# Mutating a minibinder against a folate-pathway pyrophosphokinase

The binder covered a mixed surface on its target, a gammaproteobacterial 2-amino-4-hydroxy-6-hydroxymethyldihydropteridine pyrophosphokinase. Nonpolar loops and aromatic side chains lay beside a cluster of aspartates, with arginines around the edges. The 63-residue binder met this surface mainly through its third helix, supported by its first.

Target sequence: MTEVVIGMGSNIDPERNVRAALDRLAQRFGTLDVSPIYTCPAVGFSGADFVNLVVAFNSDEPIESVQNGLREIEAAGGRNRAARDGSRTLDLDMLLFGDAVFDNGDIRVPRADILDYAFVLRPLADMWPDARHPTDGRTYRELWHAFDRPGQPLTEISLDY

Starting binder: KKVIEDTEEFLDWIEEAAKEKNPDEAVKKFAEKIKENGILDEDDEDYPYLIQNFLRVKKYLNR

In silico complex, binder last:
């Protein structure tokens, strides 16, 4: 049984697509832990406001099987990976697979996004402030407190789900 | 909220800056284009949102 942590993002009909994704994740993997949800106004871009969150679940499946399941859920949401403006119906990224350090090009855990983007780190730190990043060694609370990259403001929102 | 019109030129700036693996360097490159072309003043209250949205798009373009 491994704790799997994923990042979720959407800026095309994000309220609907996030709800659908959470339902599909629960059907596929069972009980979910869902972080606070964050948004940013779509300044400079024509899509909806971006929405980001983190979701966790436990699984007995191999890492590749979990990744394939995530890809199937993305595809069910009508994924648009080719859009030049970065518009997405749904993206699901594996951030952590327990304490594993693994990189085959497709699966990269711990994912670099955790350290690079407020919209990934903030919800992760909300859920597990005292857990430690597998290679950095700091807690997510410490990582969030030290986060100093400019231009990454976030607003917490609620979705009725 | 402000919407900058989707133009080929603006999208080209995003794609070029997004090639930088380091997010700090990517932001510098994108910000240079914004400044050179007068798209939004660095003092504008919406400027941090523009940078954040660039970073989101960068992340998604480089998956």
């Amino acid at each position: 049984m491994t704790e799997v942590v994923i990042g979720m993002g959407s800026n095309i009909d994000p309220e609907r697509n996030v709800r659908a994704a959470l339902d599909r994740l629960a059907q596929r993997f069972g009980t979910l832990d869902v972080s606070p949800i964050y948004t940013c106004p779509a300044v400079g871009f024509s899509g909806a406001d971006f929405v980001n969150l983190v979701v966790a679940f436990n699984s007995d499946e191999p890492i590749e099987s979990v990744q394939n399941g995530l890809r199937e859920i993305e595809a069910a949401g009508g994924r648009n990976r080719a859009a030049r403006d970065g518009s997405r119906t749904l993206d699901l990224d594996m951030l952590l697979f327990g304490d594993a350090v693994f990189d085959n090009g497709d699966i990269r855990v711990p994912r670099a996004d955790i350290l690079d983007y407020a919209f990934v780190l903030r919800p992760l730190a909300d859920m597990w402030p005292d857990a430690r990043h597998p290679t950095d060694g700091r807690t997510y609370r410490e990582l969030w407190h030290a986060f100093d990259r400019p231009g990454q403001p976030l607003t917490e929102i609620s979705l009725d789900y | 909220k402000k919407v900058i019109e989707d133009t080929e030129e603006f999208l080209d700036w995003i794609e070029e800056a997004a090639k930088e693996k380091n997010p700090d360097e990517a932001v510098k490159k994108f910000a240079e284009k914004i400044k050179e072309n007068g798209i939004l003043d660095e003092d504008d209250e919406d400027y941090p949102y523009l940078i954040q949205n660039f970073l989101r798009v960068k992340k998604y373009l480089n998956r």

All structures and effects on binding described here came from computational prediction, not from experiments. Each round applied mutations to the template, meaning the best design up to that point, and was judged against it.

## Round 1: D24G and Y60N

In the model, D24G and Y60N left the binder about as sticky as before, and the template stood. Gly24 gave up a salt bridge to target Arg149. Binder Tyr60 had rested against target Arg88 and Asp91, whereas the smaller Asn60 stayed beside Arg88 and hydrogen-bonded to the Gly86 backbone.

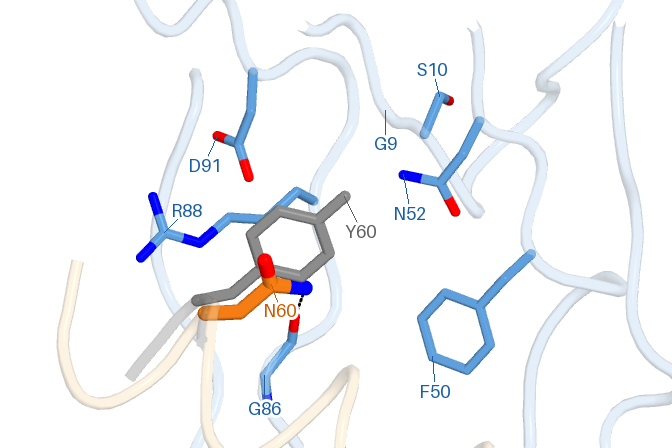
Y60N, with the old side chain gray, the new one orange, and target residues including Gly86, Arg88 and Asp91 blue. Only one of the repeated predictions is pictured each time, with dashes for its possible hydrogen bonds; the discussion ignores those that don't recur across predictions.

## Round 2: D6N and R56L

D6N and R56L were predicted to make little difference to binding and were not kept. Asn6 removed a negative charge near target Asp85 but lost the hydrogen bond to Ser46. Binder Leu56 lay against target Phe50 and Phe119 as arginine had, without the hydrogen bond to Asn52, suggesting that this aromatic site did not require a positive charge.

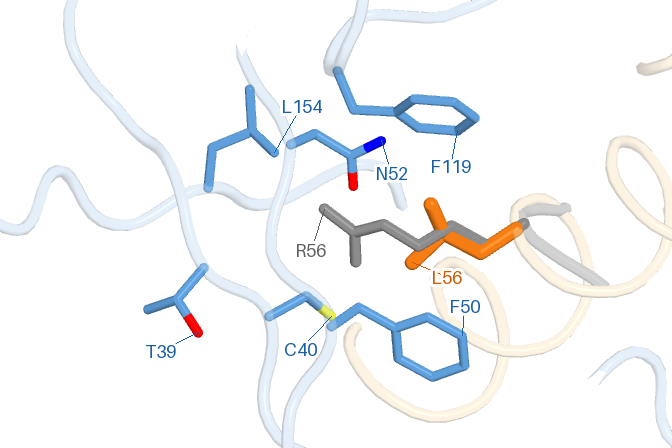
R56L beside target Phe50, Asn52 and Phe119.

## Round 3: Q52A and N53V

For Q52A with N53V, the predicted call was essentially unchanged binding, so the template stayed. These third-helix side chains lost their hydrogen bonds to the target backbone at Pro153, Pro41 and Val43. However, Ala52 retained a backbone hydrogen bond with target Gly151, and Val53 still touched target Ala42, Phe45 and Phe50, which may have sufficed.

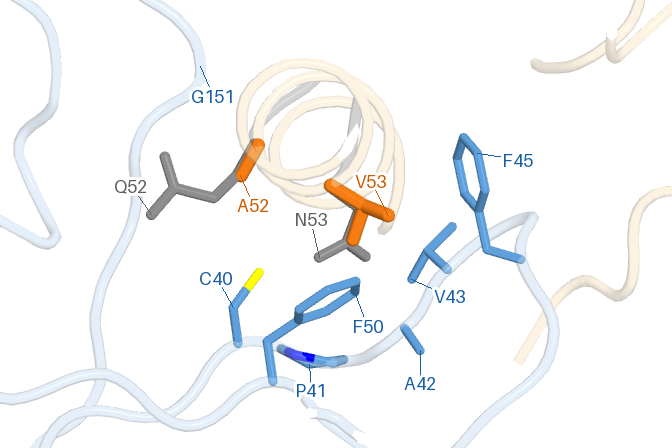
Q52A and N53V near target Ala42, Phe45, Phe50 and Gly151.

## Round 4: E15M and P23F

With E15M and P23F, the binder ended up binding worse in the prediction, and both were dropped. Met15 only grazed target Arg84, where glutamate had formed a salt bridge. In the second helix, Phe23 extended proline's contact with target Asp116 to Tyr117 and Arg149. A rigid ring may have suited that charged edge poorly, though neither mutation was tested alone.

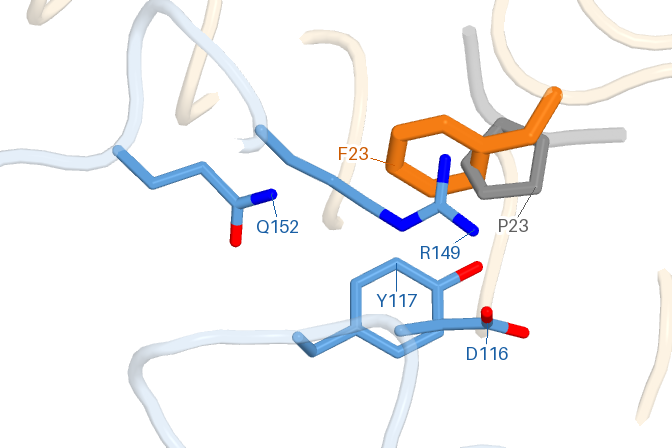
P23F beside target Asp116, Tyr117 and Arg149.

## Round 5: P23V and N53Y

For the P23V and N53Y variant, computed binding strength held roughly steady, leaving the template in place. Val23 touched target Arg149 as well as Asp116. Tyr53 remained against target Phe45 and Phe50, and traded hydrogen bonds to the Pro41 and Val43 backbone for bonding to the Asp85 backbone, perhaps an even exchange.

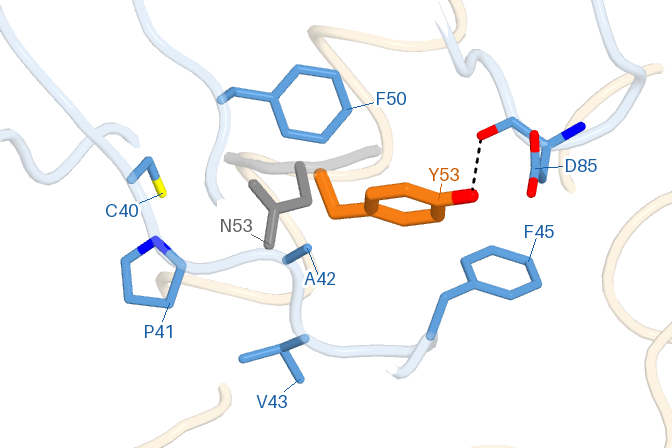
N53Y among target Val43, Phe45, Phe50 and Asp85.

## Round 6: P23L and L55M

Bearing P23L and L55M, the binder was expected to bind with similar strength, and neither was adopted. Leu23 reached beyond target Asp116 to Tyr117 and Arg149, while Met55 reproduced leucine's contacts with target Tyr117 and Gln152. Covering more of this edge brought no evident reward.

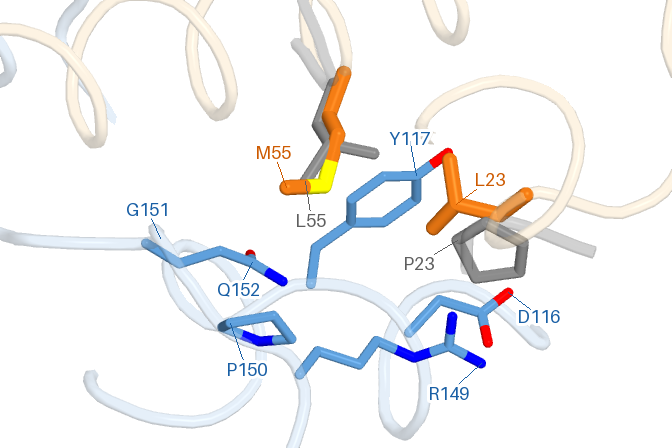
P23L and L55M near target Asp116, Tyr117, Arg149 and Gln152.

## Round 7: I51S and R63N

I51S and R63N rendered the modelled binder less sticky and were discarded. Ser51 largely lost isoleucine's contact with target Gly151. At the binder's C-terminus, Asn63 replaced salt bridges to target Asp91 and Asp93 with hydrogen bonds, and also bonded to Arg111. Losing either the nonpolar contact or the charge facing the aspartates could have been responsible.

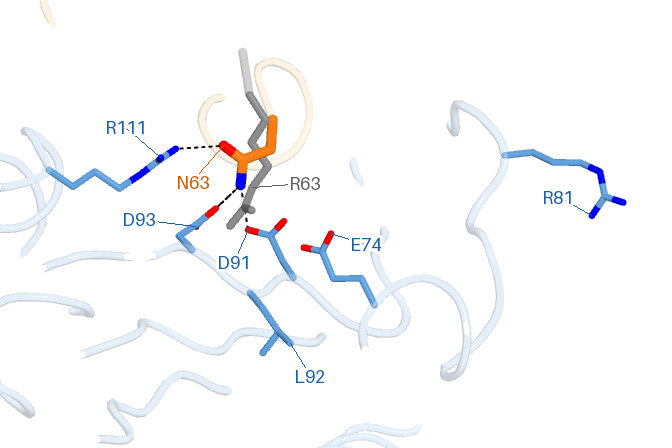
R63N beside target Asp91, Asp93 and Arg111.

## Round 8: D12Y and N53W

D12Y and N53W were predicted to impair binding, so the template remained. Tyr12 merely brushed target Arg84, aspartate's salt-bridge partner. Trp53 touched target Ala42, Phe45 and Phe50 without asparagine's hydrogen bonds, and binder Val57 lost contact with Phe45. Since valine and tyrosine had been tolerated at position 53, tryptophan may have been too large, or the cost may have come from position 12.

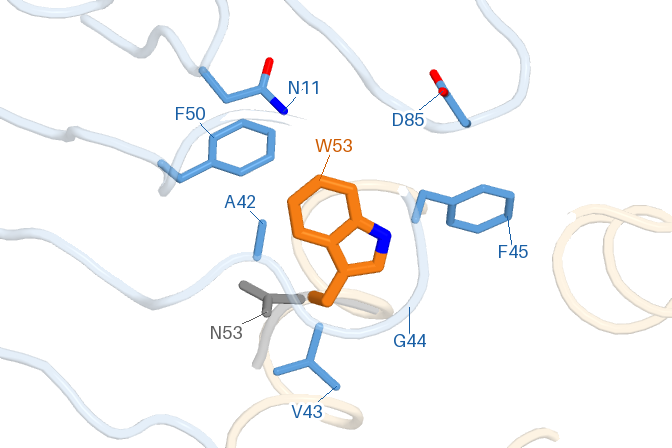
N53W among target Ala42, Phe45 and Phe50.

## Round 9: L11R and Y60M

The prediction for L11R with Y60M was little change in binding, and neither went forward. Binder Arg11 kept leucine's contact with target Arg84 but not with Asp85. Flexible Met60 left target Asp91 and settled against Phe50, Gly86 and Arg88, again suggesting that an aromatic ring was dispensable there.

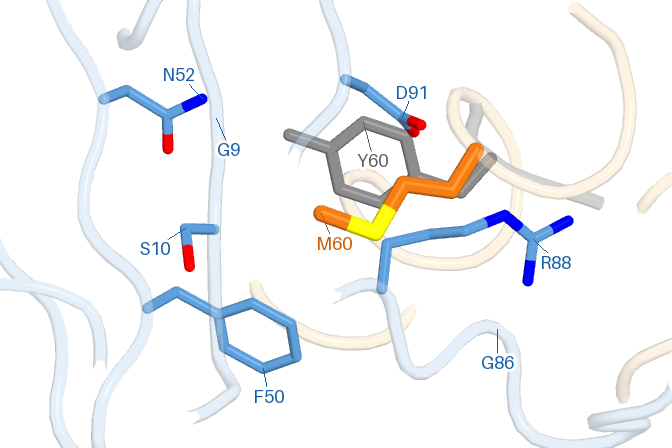
Y60M near target Phe50, Gly86 and Arg88.

## Round 10: K58H and Y60R

With K58H and Y60R, the binder ended up binding better in the model, and this became the template. Lys58 had scarcely reached target Tyr117, whereas His58 hydrogen-bonded to it. Arg60 turned tyrosine's contact with target Asp91 into a salt bridge and bonded to the Gly86 backbone, despite lying near positively charged Arg88. Either residue's new polar pairing could have supplied the gain.

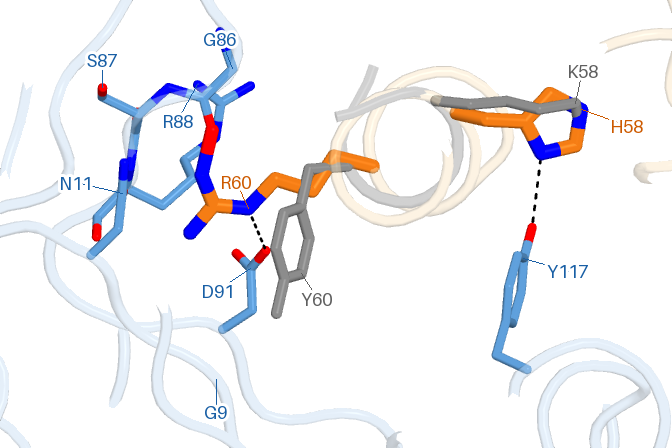
K58H and Y60R with target Gly86, Arg88, Asp91 and Tyr117.

## Round 11: D12I and L55H

For the D12I and L55H variant, predicted binding strength shrank, and the pair was rejected. Ile12 lost the salt bridge to target Arg84 and found no lasting partner. His55 stayed against target Tyr117 and Gln152, adding a hydrogen bond to the latter. This was another setback involving binder Asp12, although a polar ring at position 55 may also have been unfavorable.

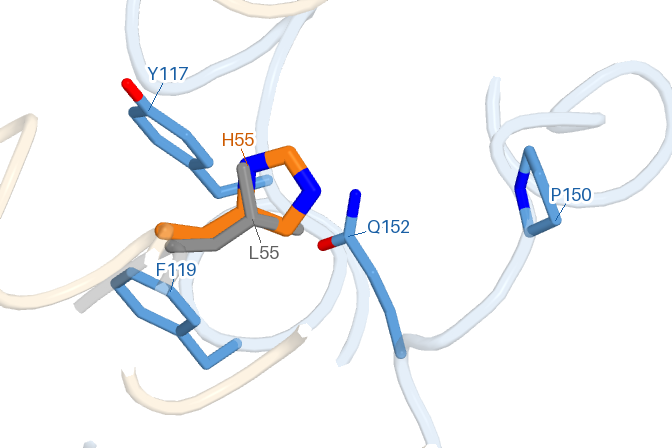
L55H beside target Tyr117 and Gln152.

## Round 12: E5Y and R60N

Carrying E5Y and R60N, the binder bound with about the same computed strength, and the template was retained. Tyr5, in the opening loop, contacted target Gly44 more fully than glutamate had. Asn60 kept the hydrogen bond to target Gly86 but lost the Asp91 salt bridge. That bridge therefore seemed inessential, unless Tyr5 compensated.

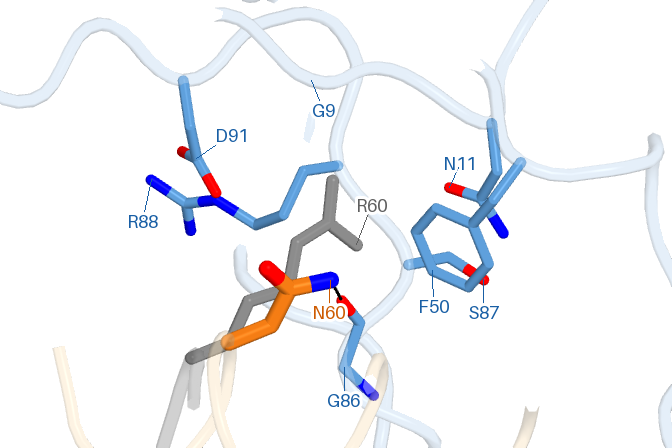
R60N near target Gly86, Arg88 and Asp91.

## Round 13: E8Y and F54S

E8Y and F54S made the binder far less sticky in the prediction and were set aside. Tyr8 only skimmed target Arg84, forfeiting glutamate's salt bridge. Position 54 hardly met target Phe45 before or after. These contacts did not readily explain so large a drop; removing the phenylalanine may have weakened the binder's own core.

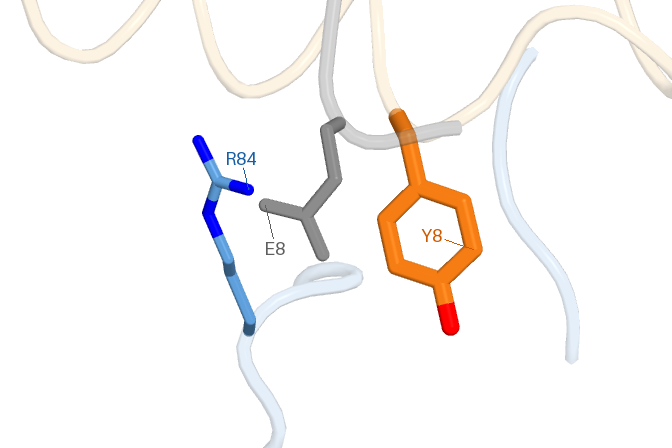
E8Y beside target Arg84.

## Round 14: I14V and R56Q

I14V and R56Q were predicted to improve binding, and both entered the template. Val14 still touched target Phe45, and Gln56 preserved arginine's contacts with target Phe50 and Phe119 and its hydrogen bond to Asn52. Nearby, binder Ile51 and Gln52 gained contact with target Gly151, as did binder Asn53 with target Ala42. One or both smaller side chains may have let the third helix seat better.

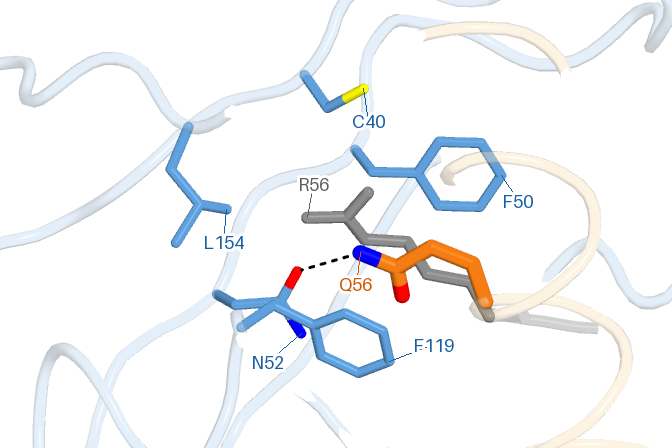
R56Q among target Phe50, Asn52 and Phe119.

## Round 15: E15R and V57A

For E15R with V57A, the computed verdict was much the same binding, so neither was kept. Ala57 held on to target Phe45 but left Asp85. Arg15 could not reproduce glutamate's salt bridge to target Arg84, and binder Asp12 lost its bridge too. Lost bridges alone thus seemed an incomplete explanation for the earlier setbacks involving positions 12 and 15.

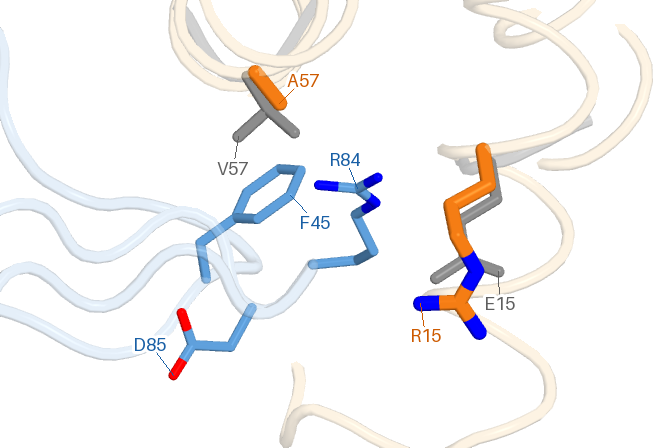
E15R and V57A with target Phe45, Arg84 and Asp85.

## Round 16: N53D and K59R

With N53D and K59R, modelled binding ended up worse, and the template stood. Asp53 lost asparagine's contacts with target Pro41 and Phe50, bonded to the Val43 and Gly44 backbone, and brought charge into a largely nonpolar site. Arg59 kept lysine's salt bridges to target Asp93 and Asp113 but approached Arg111. Charge burial or repulsion could each have contributed.

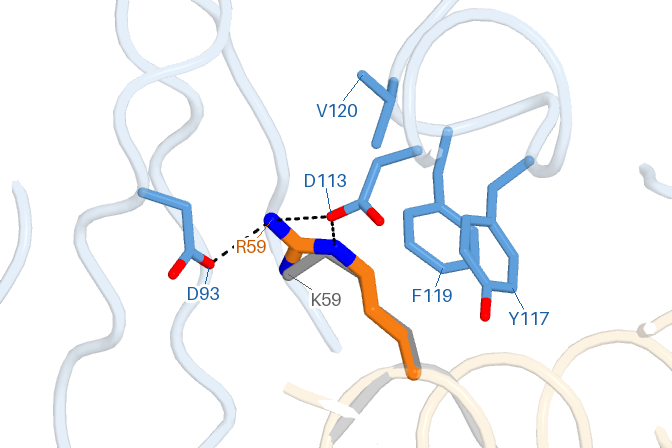
K59R among target Asp93, Asp113, Tyr117 and Phe119.

## The design with I14V, R56Q, K58H and Y60R

The best design came from round 14 and included the mutations of round 10. It was predicted to bind far better than the starting binder, with a confidently modelled interface.

Final binder: KKVIEDTEEFLDWVEEAAKEKNPDEAVKKFAEKIKENGILDEDDEDYPYLIQNFLQVHKRLNR

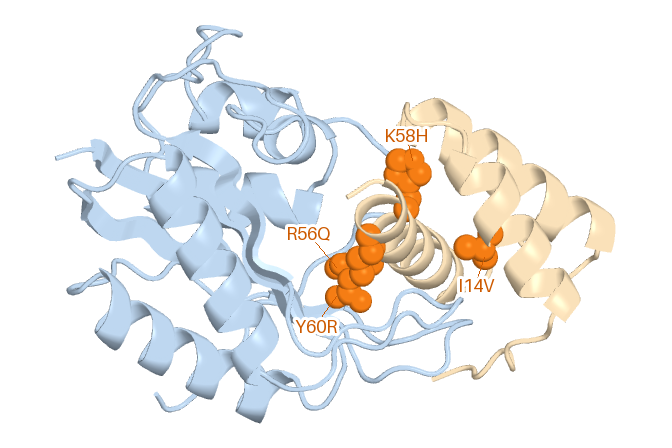
The whole final complex, with the target pale blue, the binder pale orange, and the I14V, R56Q, K58H and Y60R side chains as orange spheres.

The predictions favored a third helix that was uncharged where it met the target's phenylalanines and positive where it met the aspartates. Binder Asn53 and Gln56 combined close contact with hydrogen bonding, while Lys59, Arg60 and Arg63 paired with the acidic patch of target Asp91, Asp93 and Asp113. Binder His58 offered a hydrogen bond to target Tyr117. Around them, binder Phe10, Val14, Tyr49, Ile51 and Leu55 supplied nonpolar contact, and acidic first-helix residues faced target Arg84.

Binder position 60 accepted varied side chains, and position 23 tolerated aliphatic ones. Because mutations came in pairs, the warnings remained provisional. The predictions disfavored designs with tryptophan or aspartate at 53, phenylalanine at 23, histidine at 55 or arginine at 59, those that replaced Asp12 or both Ile51 and Arg63, and above all the one that gave up Glu8 and Phe54 together.